# Nanobody variants against a DUF1799 domain-containing protein

The target, a DUF1799 domain-containing protein from Rhodobacterales: MALEEADRSFGLWAENLPALEAFFAVSNQWRVSPVFGGPPLWLGLDYAACRAAWDSAGIVITPELWAGFQTVEAAAKDALNSR

The starting nanobody, numbered sequentially along its chain: QVQLVETGGGLVQPGGSLRLSCTASGFLFIPIYMRWVRQAPGKGLEWLSGIEVFLDSTTYADSVKGRFTISRDNAKNTLYLQMNSLQPDDTAVYFCAAKVLEFDLGSSSAELRDYWGQGTQVTVSS

A model of the two together, with the target as the first chain:
Amino acid sequence: MALEEADRSFGLWAENLPALEAFFAVSNQWRVSPVFGGPPLWLGLDYAACRAAWDSAGIVITPELWAGFQTVEAAAKDALNSR
Amino acid sequence: QVQLVETGGGLVQPGGSLRLSCTASGFLFIPIYMRWVRQAPGKGLEWLSGIEVFLDSTTYADSVKGRFTISRDNAKNTLYLQMNSLQPDDTAVYFCAAKVLEFDLGSSSAELRDYWGQGTQVTVSS
């Protein structure tokens, strides 16, 4: 009997792609806090600007997509602030 | 993975100009910091200019300030270096380099990685 383990992994990939697409559409909307002599502190995306960009691109933000987007934003912020 | 490809190098007379291009391509990435670096024969790497992509800010080494202009085409992931008033000391291999934010779907994580092109030769000689 063949197991369906691969379908679960594939489904996780499918859930993540729309959140990444939403993030890429707004990746230039960062709020920052300047730090003298070093890279800035990345505070997160400007959500009002993100909504304007998503509306213009025809991207509909559902509750599930919003949760996925925030997960992507957090991962990006952690990477940016790690150096 | 990300690939950077430089073009536009060549032979030019002193006082002449060249425009270098560097195109970034790949999957699930966003450039954060892009820069030009050169290596003259028998010498080390010399940073020339960079763009902080999200901050839209540019910086230049004193050795090229006023002669070189860095720019970027946001829609094409292409970095440019306009080089004017070239002199024999500008002879070098010119590299494009980029720090990029790369995403991993399986781990829902992101990582900063640094990529370099193979370089393009610029020769300034009469």

All structures here are predicted, and all outcomes are computed from the modelled interface rather than measured.

1. With tyrosine in place of Ile32 in the binder's CDR1, predicted binding is greatly improved. Both side chains lie against the target's Leu80, so the contacts alone do not explain the gain. The ring may simply fit the space beside that leucine better than a branched isoleucine does. This variant becomes the best design so far.

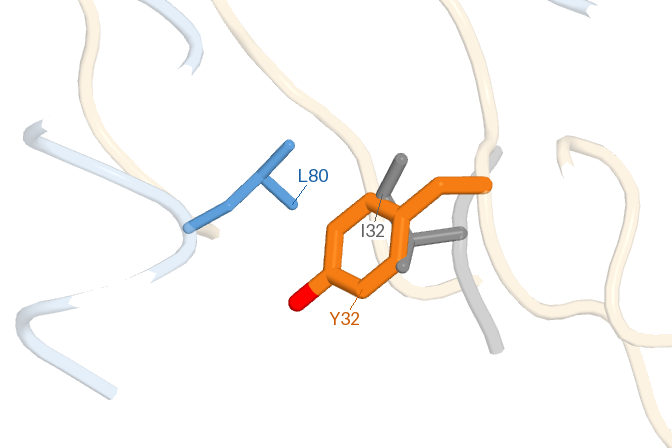
Tyrosine (orange) in place of the binder's Ile32 (gray), beside the target's Leu80 (blue). Dashes in these pictures mark polar contacts in a single prediction; the text goes by what most predictions agree on, which may be fewer bonds.

2. Glycine in place of Leu105, in CDR3, makes a much poorer predicted binder. The leucine rests on a helical stretch of the target at Trp13, Asn16 and Leu17, whereas the glycine variant cannot be placed on the target with confidence. Removing the side chain probably costs hydrophobic burial and may also loosen the loop.

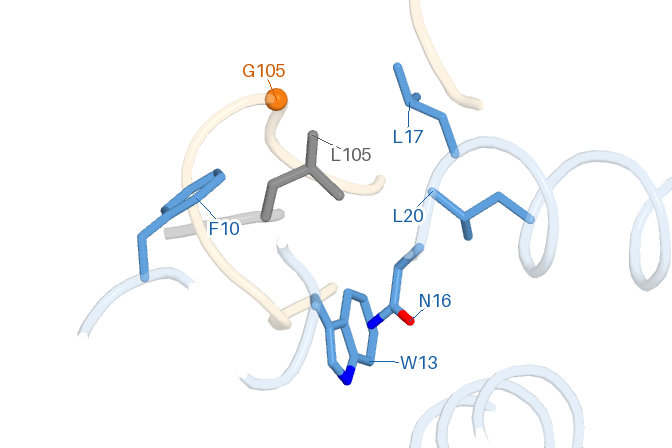
Glycine in place of Leu105, overlaid on the earlier pose near the target's Trp13, Asn16 and Leu17.

3. Serine in place of the binder's Leu105 sharply reduces predicted binding. The leucine's packing against the target's Trp13, Asn16 and Leu17 again gives way to an uncertain binding mode. Serine is less flexible than glycine yet also fares badly, which points to the missing hydrophobic bulk as the shared cause. Leu105 stays.

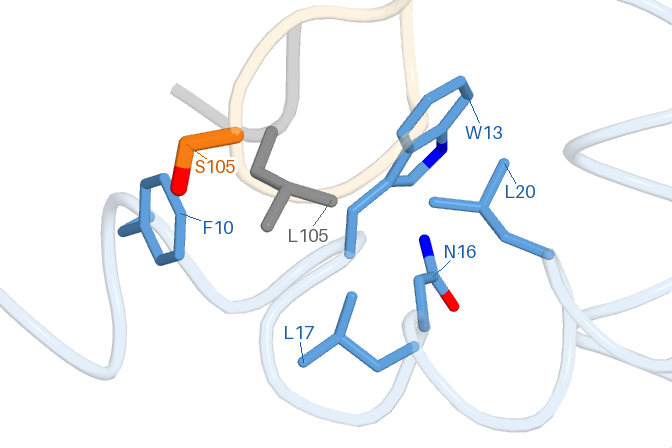
Serine in place of Leu105, overlaid on the earlier pose near the target's Trp13, Asn16 and Leu17.

4. The variant with threonine in place of Ser109, also in CDR3, underperforms badly in silico. The serine has no consistent partner on the target, yet one added methyl group leaves the complex without a reliable pose. No lost contact accounts for this, though branching so near the backbone may disturb the shape of the loop.

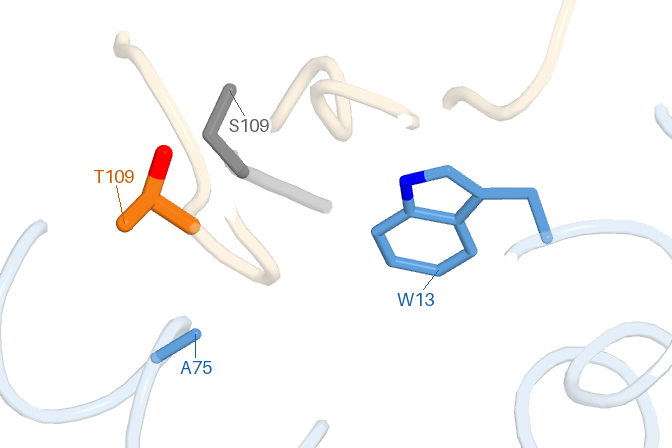
Threonine in place of Ser109, with the target's Trp13 and Ala75.

5. With aspartate in place of the binder's Ser109, the modelled interaction gets weaker. Unlike the serine, the aspartate grazes the target's Ala75, but the binder's Phe103 loses its packing on the neighbouring target residue, Ala76. A carboxylate has little to gain from an alanine methyl, and accommodating it may nudge CDR3 out of position.

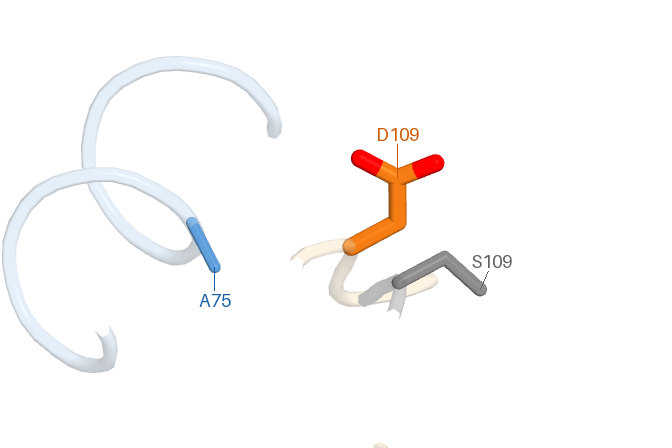
Aspartate in place of Ser109 near the target's Ala75, with the earlier binder overlaid on the new pose.

6. Methionine in place of Phe103, in CDR3, is far inferior by the score. The phenyl ring sits among the target's Leu20, Phe23, Phe24, Val72 and Ala76, bridging two helical segments, and with methionine no dependable arrangement emerges. Hydrophobicity alone seems insufficient here, as a flexible thioether presumably cannot fill the site like a broad, rigid ring.

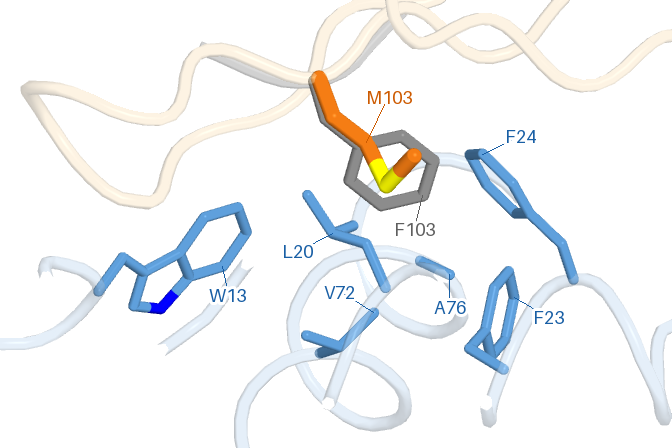
Methionine in place of Phe103, overlaid on the earlier pose among the target's Leu20, Phe23, Phe24, Val72 and Ala76.

7. Predicted binding is greatly reduced by valine in place of the binder's Ser109. There is no regular serine contact to lose, but the model again fails to settle on a pose. All three replacements are larger than serine, and the two β-branched ones do the most harm, suggesting a limit on space or backbone geometry. Ser109 is kept.

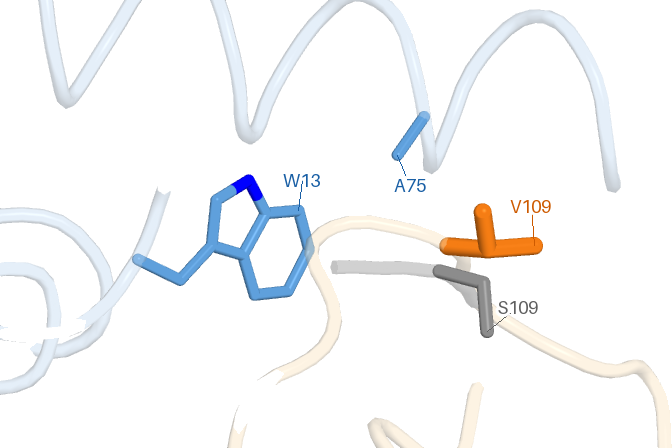
Valine in place of Ser109, overlaid on the earlier pose with the target's Trp13 and Ala75.

8. Glycine in place of Phe54, in CDR2, gives a poorer predicted binder. The phenylalanine lies against the target's Ser27, Trp30, Trp42 and Leu80, while glycine only brushes its Asn28. The binder's Tyr32 now reaches target Trp42, and its Phe103 comes off target Ala76. The tyrosine's new contact apparently cannot make up for taking a ring out of this aromatic patch.

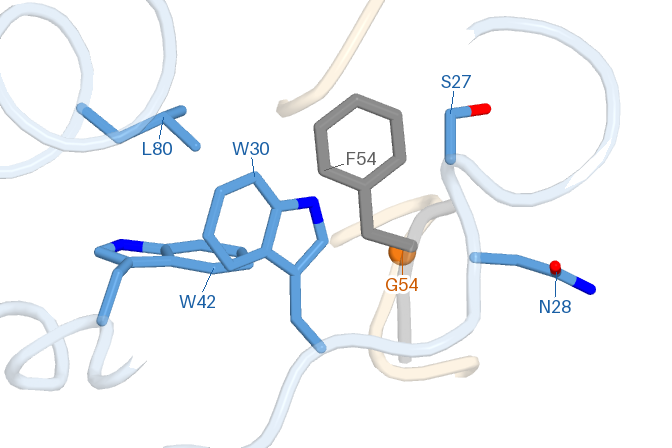
Glycine in place of Phe54, with the target's Ser27, Asn28, Trp30, Trp42 and Leu80.

9. With glutamate in place of Lys99, at the base of CDR3, the modelled interaction gets stronger. The lysine has no persistent contact with the target, whereas the glutamate comes just within reach of the target's Arg83. Contact is light, so the likely benefit is electrostatic, with a negative charge replacing a positive one near the arginine. Glu99 joins Tyr32 in the best design so far.

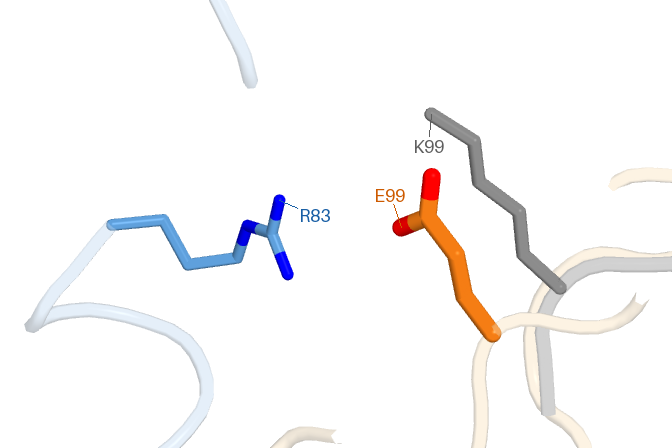
Glutamate in place of Lys99, with the target's Arg83.

10. Glycine in place of Leu55, in CDR2, underperforms the best design so far in silico. The leucine covers Val32 and Trp42 on the target's strands, and glycine makes no lasting contact. The binder's Phe54 also leaves target Ser27 and Leu80, and its Leu101 leaves Leu80 too. In exchange, binder Ile30 meets target Phe23, and binder Tyr32 hydrogen-bonds to the target's Trp30 and Ser27 backbone. These gains seem too small to repay the lost hydrophobic packing.

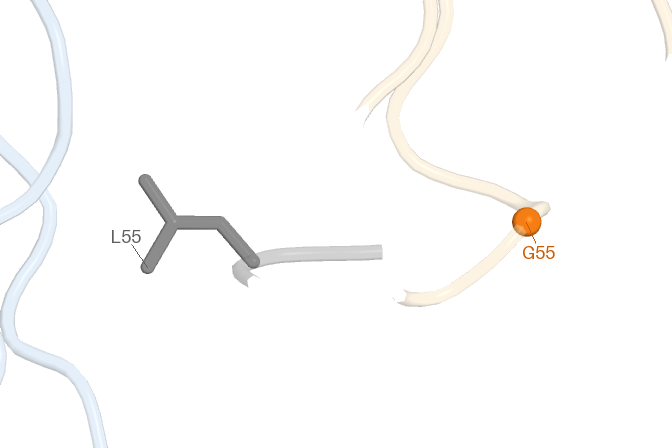
Glycine in place of Leu55, with the earlier binder overlaid on the new pose.

11. Isoleucine in place of the binder's Leu55 reduces predicted binding. The side chain keeps the target's Trp42 but trades its Val32 for Pro40 in a nearby loop, and the adjacent binder Phe54 loses target Trp30, Trp42 and Leu80. The binder's Leu28 and Ile30 pick up target Phe24 and Phe23 respectively, and its Tyr32 hydrogen-bonds to Trp30. Since the isomers match in size, the position of the branch probably matters, perhaps by unseating Phe54.

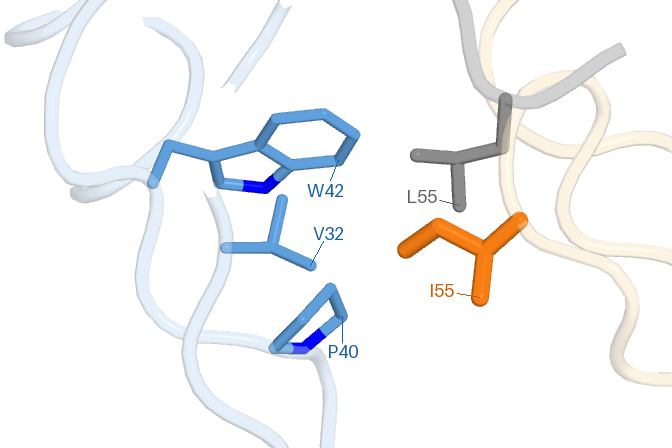
Isoleucine in place of Leu55, with the target's Val32, Pro40 and Trp42.

12. The variant carrying threonine in place of Phe54 is inferior by the score. Threonine settles against the target's Asn28, giving up the ring's contacts with Ser27, Trp30, Trp42 and Leu80. The binder's Leu55, Leu101 and Phe103 lose target Trp42, Leu80 and Ala76 respectively. In CDR1, Leu28 gains target Phe24 and Ile30 gains target Phe23 and Ser27, but a small polar residue appears to be a poor match for the tryptophans.

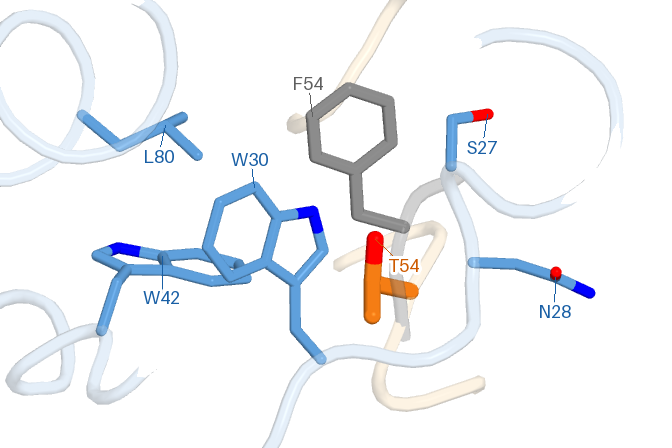
Threonine in place of Phe54, with the target's Ser27, Asn28, Trp30, Trp42 and Leu80.

13. Asparagine in place of Val53, in CDR2, weakens the modelled interaction. The valine only skims the target's Asn28, and asparagine finds no regular partner. Next door, however, binder Phe54 loses target Ser27, Trp30 and Trp42, so the valine may help to position that ring. Binder Ile30 gains target Phe23, and binder Tyr32 hydrogen-bonds to the target's Trp30 and Ser27 backbone, without rescuing the variant.

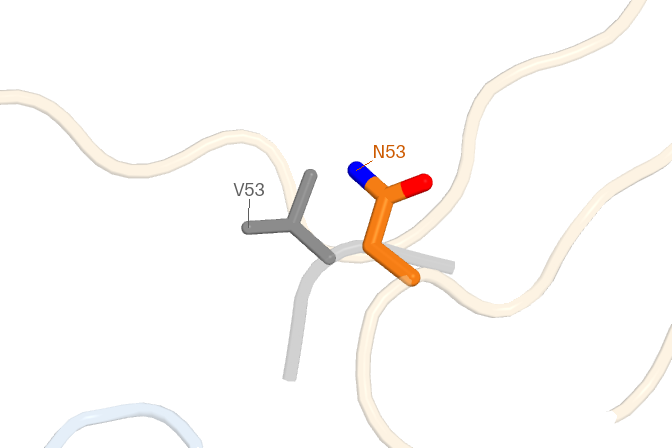
Asparagine in place of the binder's Val53.

14. With tryptophan in place of Gly26, in CDR1, the nanobody is a poorer predicted binder. Neither residue consistently engages the target, so the effect looks indirect, perhaps because the loop relies on backbone angles that suit glycine. The binder's Ile30 and Phe54 both gain target Phe23, while its Phe103 exchanges target Phe24 for Ala75. These shifts do not clearly explain the decline, and Gly26 is retained.

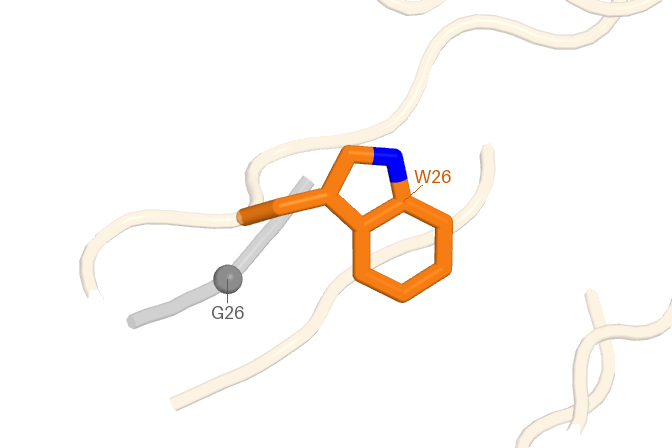
Tryptophan in place of the binder's Gly26.

15. Proline in place of Tyr32, in CDR1, outperforms the best design so far in silico. Where tyrosine packs against the target's Leu80, proline makes only glancing contact with Leu80 and Arg83. The pose shifts, and the binder's Phe29 lands on the target's helical Leu17, Leu20 and Glu21. Meanwhile the binder's Leu101, Phe103 and Leu105 give up target Leu80, Phe23 and Leu20 respectively. Proline restricts the backbone and may favor a loop shape that brings Phe29 into play. Pro32 is carried forward with Glu99.

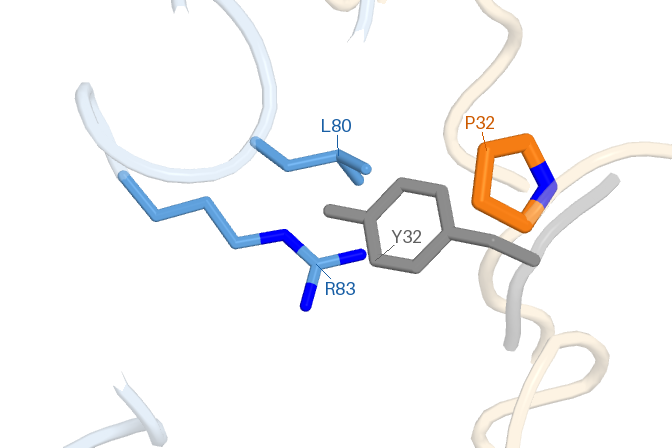
Proline in place of Tyr32, with the target's Leu80 and Arg83.

16. The modelled interaction gets much weaker with phenylalanine in place of the binder's Leu55. Like isoleucine earlier, the ring keeps the target's Trp42 but moves from its Val32 to Pro40. It may fit the strand surface poorly, although so modest a change in contacts does not account for the size of the drop.

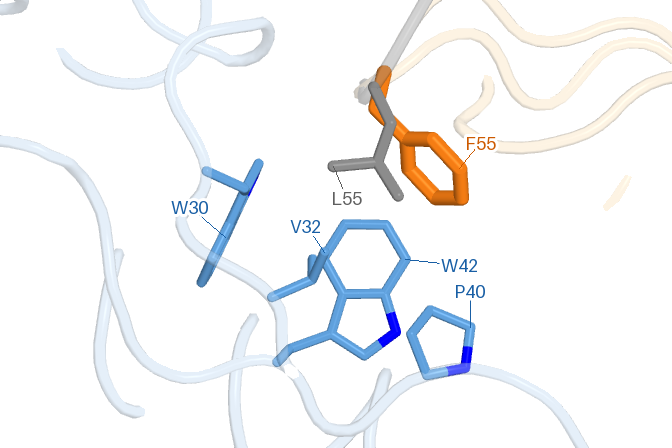
Phenylalanine in place of Leu55, with the target's Trp30, Val32, Pro40 and Trp42.

17. Leucine in place of the binder's Phe54 greatly reduces predicted binding. In the shifted pose, the ring spans the target's Phe23, Phe24, Ser27, Trp30, Trp42 and Leu80, and leucine retains only Ser27, Trp30 and Trp42. The binder's Phe29 and Phe103 both take up target Phe23, but the former loses target Leu17 and Glu21 and the latter target Phe24. Leucine seems too short to bridge the site, and other side chains appear to compensate at the expense of their own packing.

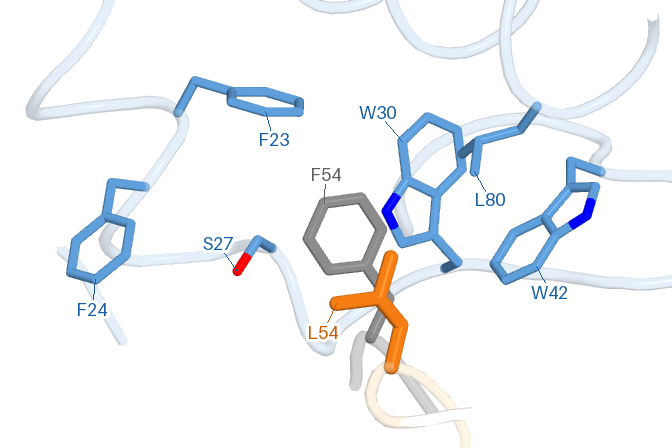
Leucine in place of Phe54, with the target's Phe23, Phe24, Ser27, Trp30, Trp42 and Leu80.

18. Tyrosine in place of the binder's Leu55 is inferior by the score. It contacts the target's Val32 and Trp42 just as leucine does, but the binder's Phe29 loses target Leu17. The bulkier side chain may tilt the nanobody a little, while keeping Val32 could be why it costs less than phenylalanine. Leu55 stays.

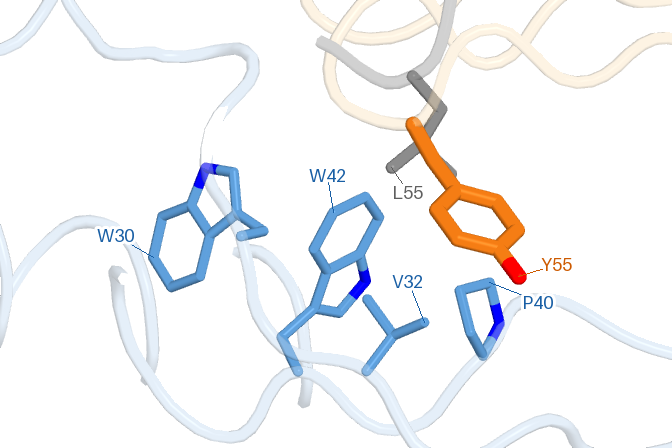
Tyrosine in place of Leu55, with the target's Trp30, Val32, Pro40 and Trp42.

The best design overall is variant 15, which carries two mutations from the start: proline in place of Ile32 and glutamate in place of Lys99. It is a far better predicted binder than the starting nanobody, and its interface is modelled with confidence.

Its sequence: QVQLVETGGGLVQPGGSLRLSCTASGFLFIPPYMRWVRQAPGKGLEWLSGIEVFLDSTTYADSVKGRFTISRDNAKNTLYLQMNSLQPDDTAVYFCAAEVLEFDLGSSSAELRDYWGQGTQVTVSS

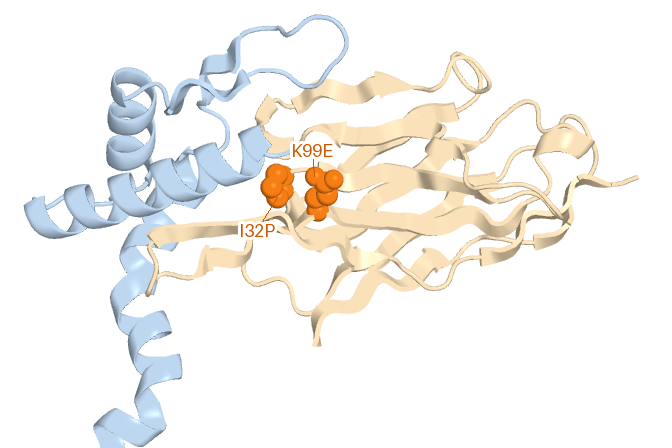
The final complex, with the target in pale blue, the binder in pale orange and the binder's Pro32 and Glu99 as orange spheres.

The predictions favor a binder that covers this target's hydrophobic surface with closely fitting side chains. Two phenylalanines carry the core. The binder's Phe54 reaches from the target's Phe23 and Phe24 to its Trp30, Trp42 and Leu80, while the binder's Phe103 lies among the target's Leu20, Phe24, Val72, Ala75 and Ala76. Both positions appear to need a ring, since even hydrophobic substitutes do much worse. Leucine is the preferred residue of those tried at binder position 55, over the target's Val32 and Trp42, and at position 105, which ends up against the target's Asn16.

Around that core, the models favor proline at binder position 32, with Phe29 of the same loop resting on the target's Leu17, Leu20, Glu21 and Phe24. They also favor negative charge near the target's Arg83, which forms salt bridges with the binder's Glu52 and Glu99 in the final model.

On the binder, the predictions argue against lysine at 99, small residues at the hydrophobic anchors, aromatic rings or isoleucine at 55, and larger side chains at 109, especially β-branched ones. They also favor keeping Gly26 and Val53, which hardly contact the target but may shape the loops that do.